User: The target is bacterial small ribosomal subunit protein uS5.

Target sequence: MLENLEQGSEYQSILVSLRRVTRVMKGGKRFRFSALVVVGDGQGNVGVALAKAPEALLAIRKAENKAKKNVFKVPIVNDTIPHEIIGENTTSRVLLKPAGKGTGIIASMPVRSVLEKAGYKNVLTKSLGSNNHINLVWATINALKNLKTKEEYEQILKSETQIDEFEKYLIKSKQEKNYSERTERTEEKENEEKEKNYQQKNYQRNYQKQPRKSR

Starting minibinder: SFSFSDLKNLDDYELIEINLEPNEDNFEVLIDLLEEIQEESGNSEIYLAFAKSSFDPDSVEGIKSKDIDELIEFAKEGAKENPLLHIFYPR

Predicted structure:
Amino acid sequence: MLENLEQGSEYQSILVSLRRVTRVMKGGKRFRFSALVVVGDGQGNVGVALAKAPEALLAIRKAENKAKKNVFKVPIVNDTIPHEIIGENTTSRVLLKPAGKGTGIIASMPVRSVLEKAGYKNVLTKSLGSNNHINLVWATINALKNLKTKEEYEQILKSETQIDEFEKYLIKSKQEKNYSERTERTEEKENEEKEKNYQQKNYQRNYQKQPRKSR
Amino acid sequence: SFSFSDLKNLDDYELIEINLEPNEDNFEVLIDLLEEIQEESGNSEIYLAFAKSSFDPDSVEGIKSKDIDELIEFAKEGAKENPLLHIFYPR
């Protein structure tokens, strides 16, 4: 993979939350740090993680490494998202809307951090629920994970149509009535524990490799 | 005062970019972080600057100091207008 010069470039990270987490134990209070870090390459790859450690730097480094392992691809269409979506996490809800050139990212800083590191240039957002920074980041991530391109929607519809036709065929071959269809199929909803939502890692990248710096 | 151009070789520095909401809890945790950095770096100077956009090095002036009180006062003042803090310290 000779063209993989992106190895060792270019995840940039931002620490969105660093907090003390107090733990009461037999010997008195002990605390840990909880870090929430967003990483992204600005080219449609973004990741988030929460990590805890006894020391702040360690928590940041752990969250950053964990976030890099959790990177996923988001669809970018004309520097924006392909369609409107609402992301949710606990009590936080974030509405994301496509936006045209010149709009910029209209978002609170936690949401902006995710969108910028992912590489979006134009997105309108609105918080519809709690403004907790950690939950807003996760709500945004959940929204981005459920974005689909037009091609992806067409692929899903084609697959469902094929299954539906096959089931119609089985019914015509004298199958009795279906007695149950109560299995509500929940596409996997990451029911992250609240504790995981509080972790973050700062990406330790060298921004000297950003071409804009040499200007 | 301090400018990014004053760093002779940025490869010699660690960078932490922080979305620093200005409140007392966040400043207390920032103190903890700066103290850890001083311990790790052998009491080296720490450089702080606020960036106007994500990771945009320009001629915006910052501060360099070994005195955490000076660093925190700089952070408190700057975070009122811009929450995007950069921390540089020697590897």

All structures and binding outcomes here are computed, with no experimental measurements behind them.

What happens with the binder replacements Leu15Trp, Glu17Asn and Ser54His?

Advisor: On the binder's first strand, Leu15 has no stable contact, while Glu17 pairs backbones with target Leu15, packs against target Ile14 and forms a salt bridge with target Lys117. Loop residue Ser54 hydrogen-bonds to that lysine too. The design is inferior by the score, so the start remains the running best. Trp15 reaches target Met1, His54 grazes target Glu116, and Asn17 keeps only the backbone bond. Losing both links to the lysine may be the cost.

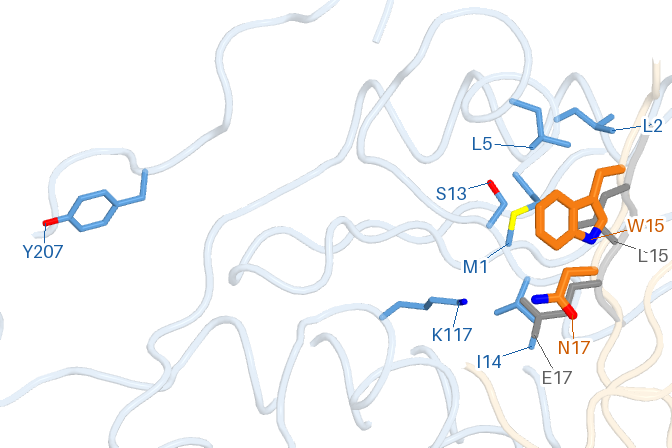
Glu17Asn and Leu15Trp near target Met1, Ile14 and Lys117, with old side chains gray, new ones orange and target residues blue. Each close-up shows one of several predicted models, with close polar atoms joined by dashes; the text goes by what most predictions agree on, which may be fewer bonds.

User: What about Glu36Asp with Pro83Ser?

Advisor: Glu36, in the binder's first helix, packs along target Glu55, Ala56 and Leu57, hydrogen-bonding to the backbone of the last two. Loop residue Pro83 rests on target Met109. The score is essentially level, and neither replacement is kept. Asp36 preserves the hydrogen bonds with less packing, and Ser83 only brushes the methionine, so the lost packing seems dispensable.

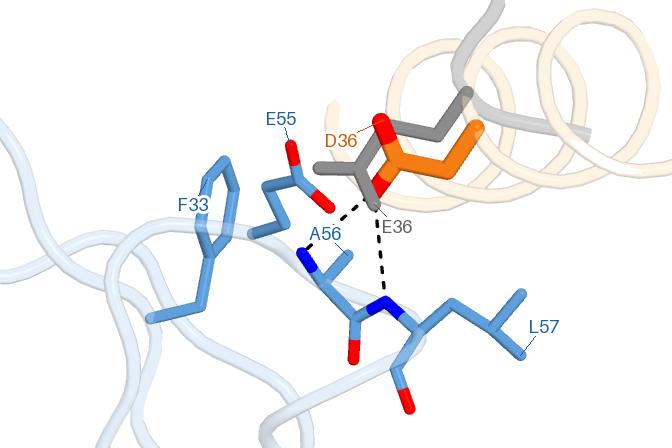
Glu36Asp beside target Glu55, Ala56 and Leu57.

User: How do Glu17Gln and Ile18Met fare?

Advisor: Glu17 holds the salt bridge to target Lys117, and its strand neighbor Ile18 lies against target Leu15. By the score, this design is far superior and becomes the running best. Gln17 hydrogen-bonds to the lysine, and Met18 keeps the leucine contact. The binder shifts, its Asn19 gaining target Val16 but losing a bond to the backbone of target Met109. The strand may sit better, though neither replacement can be credited alone.

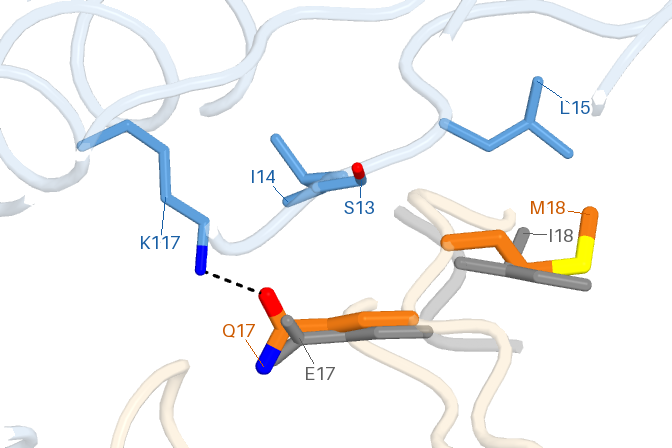
Glu17Gln and Ile18Met with target Ile14, Leu15 and Lys117.

User: And Asn19Ile with Asn26Ser?

Advisor: Strand residue Asn19 pairs backbones with target Leu15, packs against target Val16 and Met109, and hydrogen-bonds to target Ser113. Asn26, in the first helix, skims target Leu18. The result is far inferior by the score. No reliable binding arrangement is predicted, leaving the cause unclear.

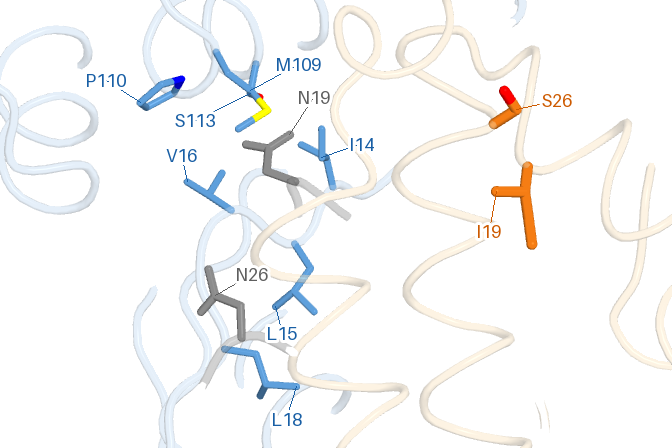
Asn19Ile and Asn26Ser, overlaid on the earlier pose, near target Val16, Leu18, Met109 and Ser113.

User: What do Gln17Asp, Ile37Met and Gly62Asp do?

Advisor: Gln17 bonds to target Lys117, helix residue Ile37 packs against target Leu57, and loop residue Gly62 has no lasting contact. The score marks this design as far inferior. Met37 keeps its contact and Asp62 makes none, but Asp17 loses the lysine, perhaps because it is too short. Binder Leu84 also leaves target Ile14.

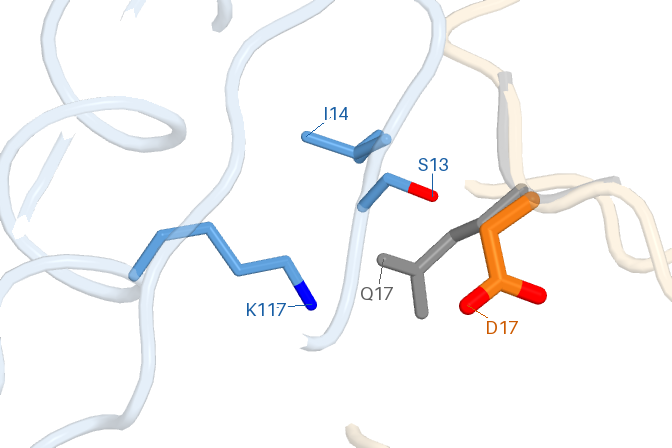
Gln17Asp near target Ile14 and Lys117.

User: Suppose the replacements are Gln17Glu, Met18Tyr and Lys52Ile?

Advisor: Gln17 and Met18 meet target Lys117 and Leu15 respectively, while loop residue Lys52 has no regular partner. This combination is inferior by the score. The salt bridge returns and Tyr18 packs on the leucine, but binder Asn19 reverts to its starting contacts with target Met109 and loses target Val16. The earlier seating of the strand may be less favorable.

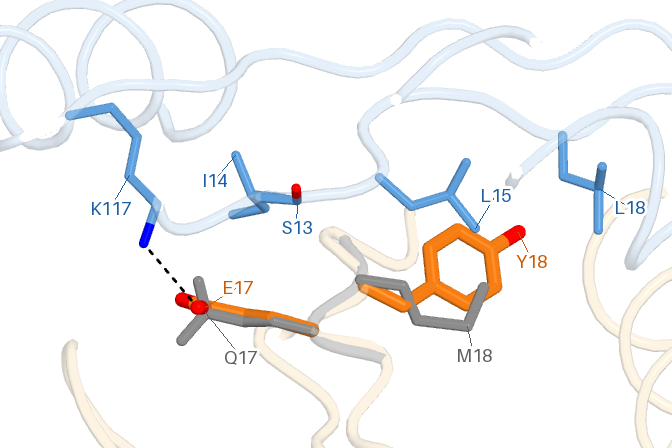
Gln17Glu and Met18Tyr beside target Ile14, Leu15 and Lys117.

User: What comes of Phe50Glu and Ser53Asn?

Advisor: Phe50, on the second strand, makes no consistent target contact, and loop residue Ser53 hydrogen-bonds to target Glu116. The pair proves inferior by the score. Neither new residue engages the target. The lost bond could matter, as could putting a charge where an aromatic ring may support the fold.

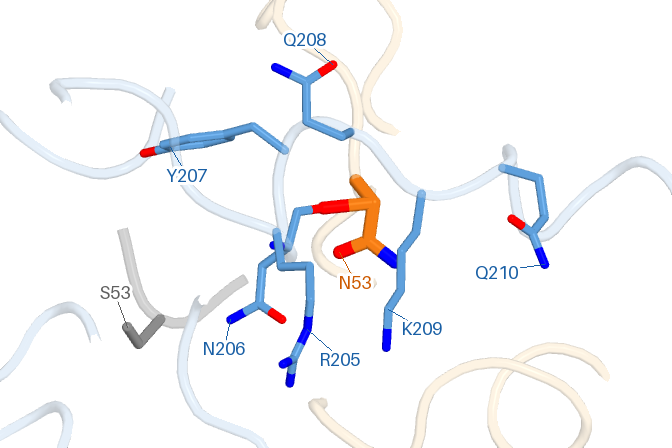
Ser53Asn, with the old binder overlaid on the new pose, near target Arg205 through Gln210.

User: How about Glu21Leu, Gly62Glu and Gly78Arg?

Advisor: Loop residue Glu21 grazes target His133. Neither Gly62 nor Gly78, in the second helix, has a steady partner. By the score, the design is far inferior, and it has no dependable predicted pose. Replacing glycines can strain a fold, but that is conjecture here.

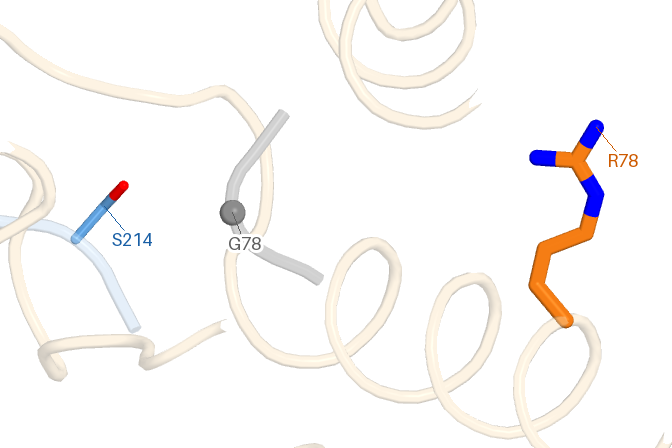
Gly78Arg, overlaid on the earlier pose, near target Ser214.

User: And Glu21Leu paired with Ile16Phe?

Advisor: Glu21 lies at the edge of target His133, and strand residue Ile16 lightly touches target Leu15, Leu57 and Ile60. This design comes out far inferior by the score. Yet Phe16 packs against target Leu57 and Ile60, and Leu21 against target Met109 and His133. The ring may push the binder out of place, although Leu21, common to this design and the previous one, is also suspect.

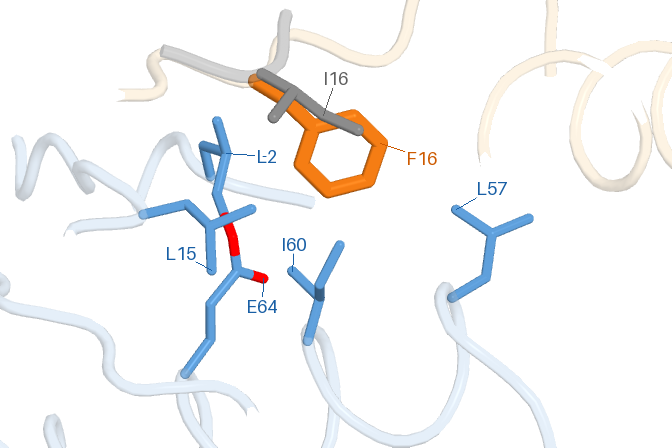
Ile16Phe among target Leu15, Leu57 and Ile60.

User: What follows from Glu40Leu and Glu81Leu?

Advisor: Glu40, in the first helix, forms a salt bridge with target Arg61, while Glu81, in the second, has no stable contact. The score hardly moves, and the running best stands. Leu40 just brushes target Leu57 and Leu81 finds no partner, suggesting the bridge is not essential.

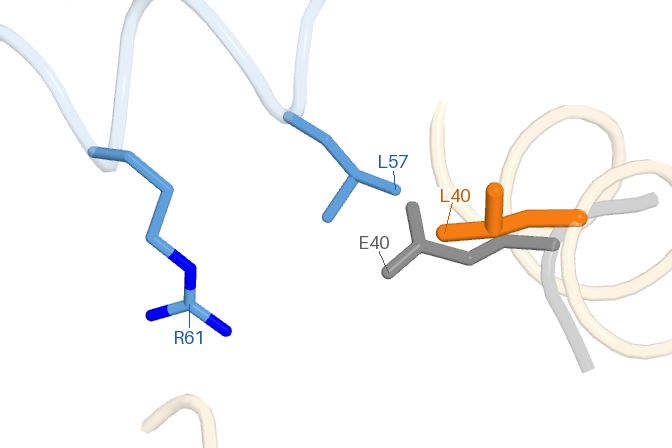
Glu40Leu near target Leu57 and Arg61.

User: What about Glu61Tyr with Glu77Trp?

Advisor: These binder glutamates, in a loop and the second helix, have no persistent hold on the target. The design is far inferior by the score. The binder shifts, but neither ring gains a steady partner, so the contacts do not explain the drop.

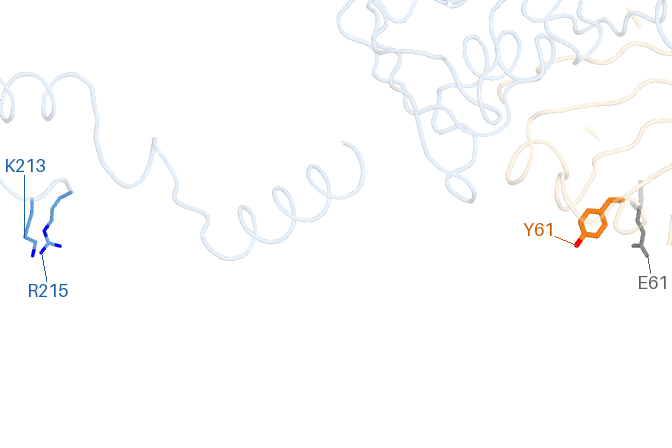
Glu61Tyr near target Lys213 and Arg215.

User: How do Glu40Ser and Phe55Val compare?

Advisor: Glu40 pairs with target Arg61, and loop residue Phe55 has no regular target contact. Against the running best, this is inferior by the score. Ser40 only skims target Leu57, and Val55 makes no contact. Since the Leu40 design loses the same bridge without penalty, serine's small size or the loop change may be responsible.

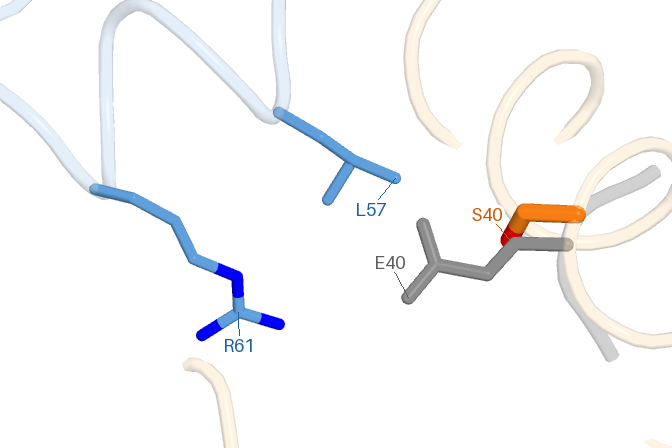
Glu40Ser beside target Leu57 and Arg61.

User: What happens with Leu20Arg and Ala51Glu?

Advisor: Both positions lie in binder loops, without lasting target contacts. The score rates the design far inferior, and no trustworthy pose emerges. The new charges might disrupt the binder's own packing.

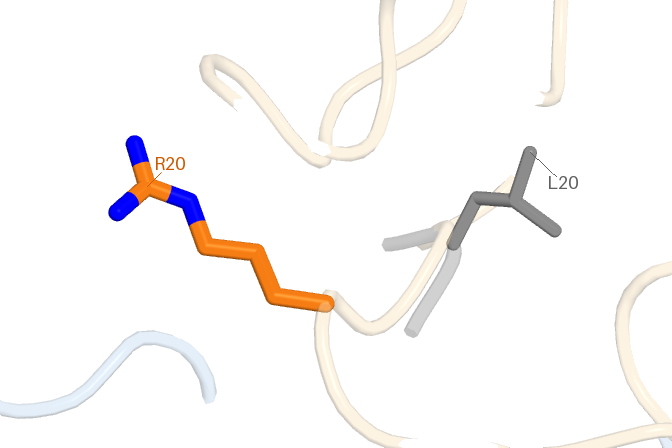
Leu20Arg overlaid on the earlier pose, with no target residue close enough to draw.

User: And Asn19Ile together with Phe55Ser?

Advisor: Asn19 provides strand pairing, packing and the bond to target Ser113, while Phe55 has no steady partner. This design is roughly equal by the score and is not carried forward. Ile19 keeps the pairing and packs against target Ile14, Val16 and Met109, perhaps offsetting the lost bond. Isoleucine can therefore fit here, so the earlier drop may involve Asn26Ser.

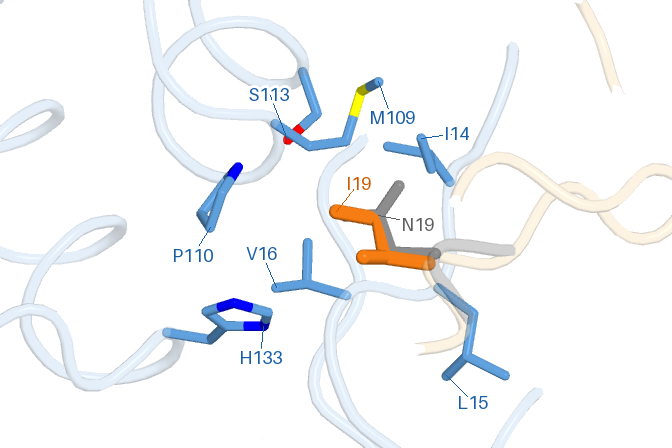
Asn19Ile with target Ile14, Val16, Met109 and Ser113.

User: What do Gln17Glu, Ala49Gly and Pro57Leu give?

Advisor: Gln17 hydrogen-bonds to target Lys117, whereas strand residue Ala49 and loop residue Pro57 make no consistent target contact. By the score, the result is inferior. Glu17 restores the salt bridge, and binder Leu84 slides from target Ile14 to target Met109. Both returns to glutamate suggest a preference for glutamine, though here the other replacements could loosen the fold.

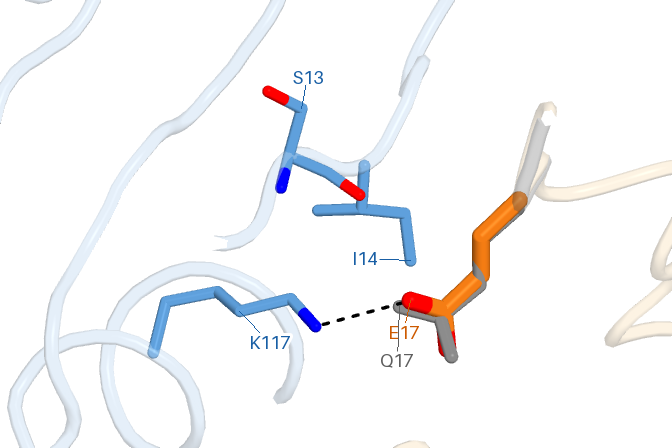
Gln17Glu near target Ile14 and Lys117.

User: How about Glu21Phe, Glu28Ser and Glu39Lys?

Advisor: Glu21 grazes target His133. In the first helix, Glu28 forms a salt bridge with target Arg20, and Glu39 has no stable partner. The design is superior by the score and becomes the running best. Phe21 packs against target Met109, Pro110 and His133, Ser28 hydrogen-bonds to target Arg20, and Lys39 makes no contact. Binder Leu84 also gains target Met109. A broad ring plausibly suits this largely nonpolar patch, but its contribution is not isolated.

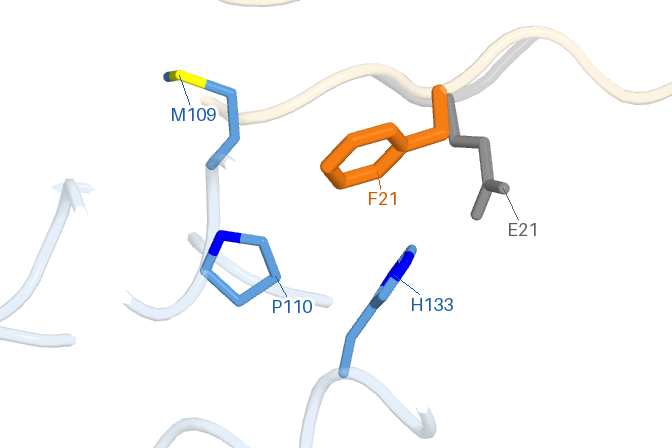
Glu21Phe against target Met109, Pro110 and His133.

User: Which design is best overall, and what does this target want?

Advisor: The best carries Glu17Gln, Ile18Met, Glu21Phe, Glu28Ser and Glu39Lys, and is far superior to the start by the score.

Final sequence: SFSFSDLKNLDDYELIQMNLFPNEDNFSVLIDLLEEIQKESGNSEIYLAFAKSSFDPDSVEGIKSKDIDELIEFAKEGAKENPLLHIFYPR

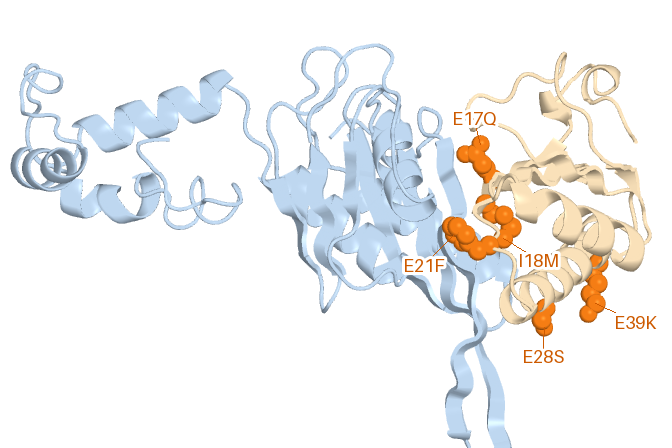
The final complex, with the target pale blue, the binder pale orange and side chains differing from the start as orange spheres.

The predictions favor a binder strand whose positions 17 and 19 pair backbones with target Leu15. They favor glutamine at 17, long enough to reach target Lys117, alongside methionine at 18. Position 19 accepts asparagine or, in one combination, isoleucine. Phenylalanine at 21 and leucine at 84 cover target Met109.

On the binder's first helix, nonpolar Val29, Leu33 and Ile37 cover target Leu18, Ala56, Leu57 and Ile60. Polar Ser28 and Asp32 engage target Arg20, and either acidic side chain at 36 bonds to the target backbone. The salt bridge at 40 appears optional.

The predictions argue against short side chains at 17, phenylalanine at 16, leucine at 21 and losing the bond from binder Ser53 to target Glu116, though each comes with other replacements. They also favor caution with new charges or bulky rings at binder positions outside the interface.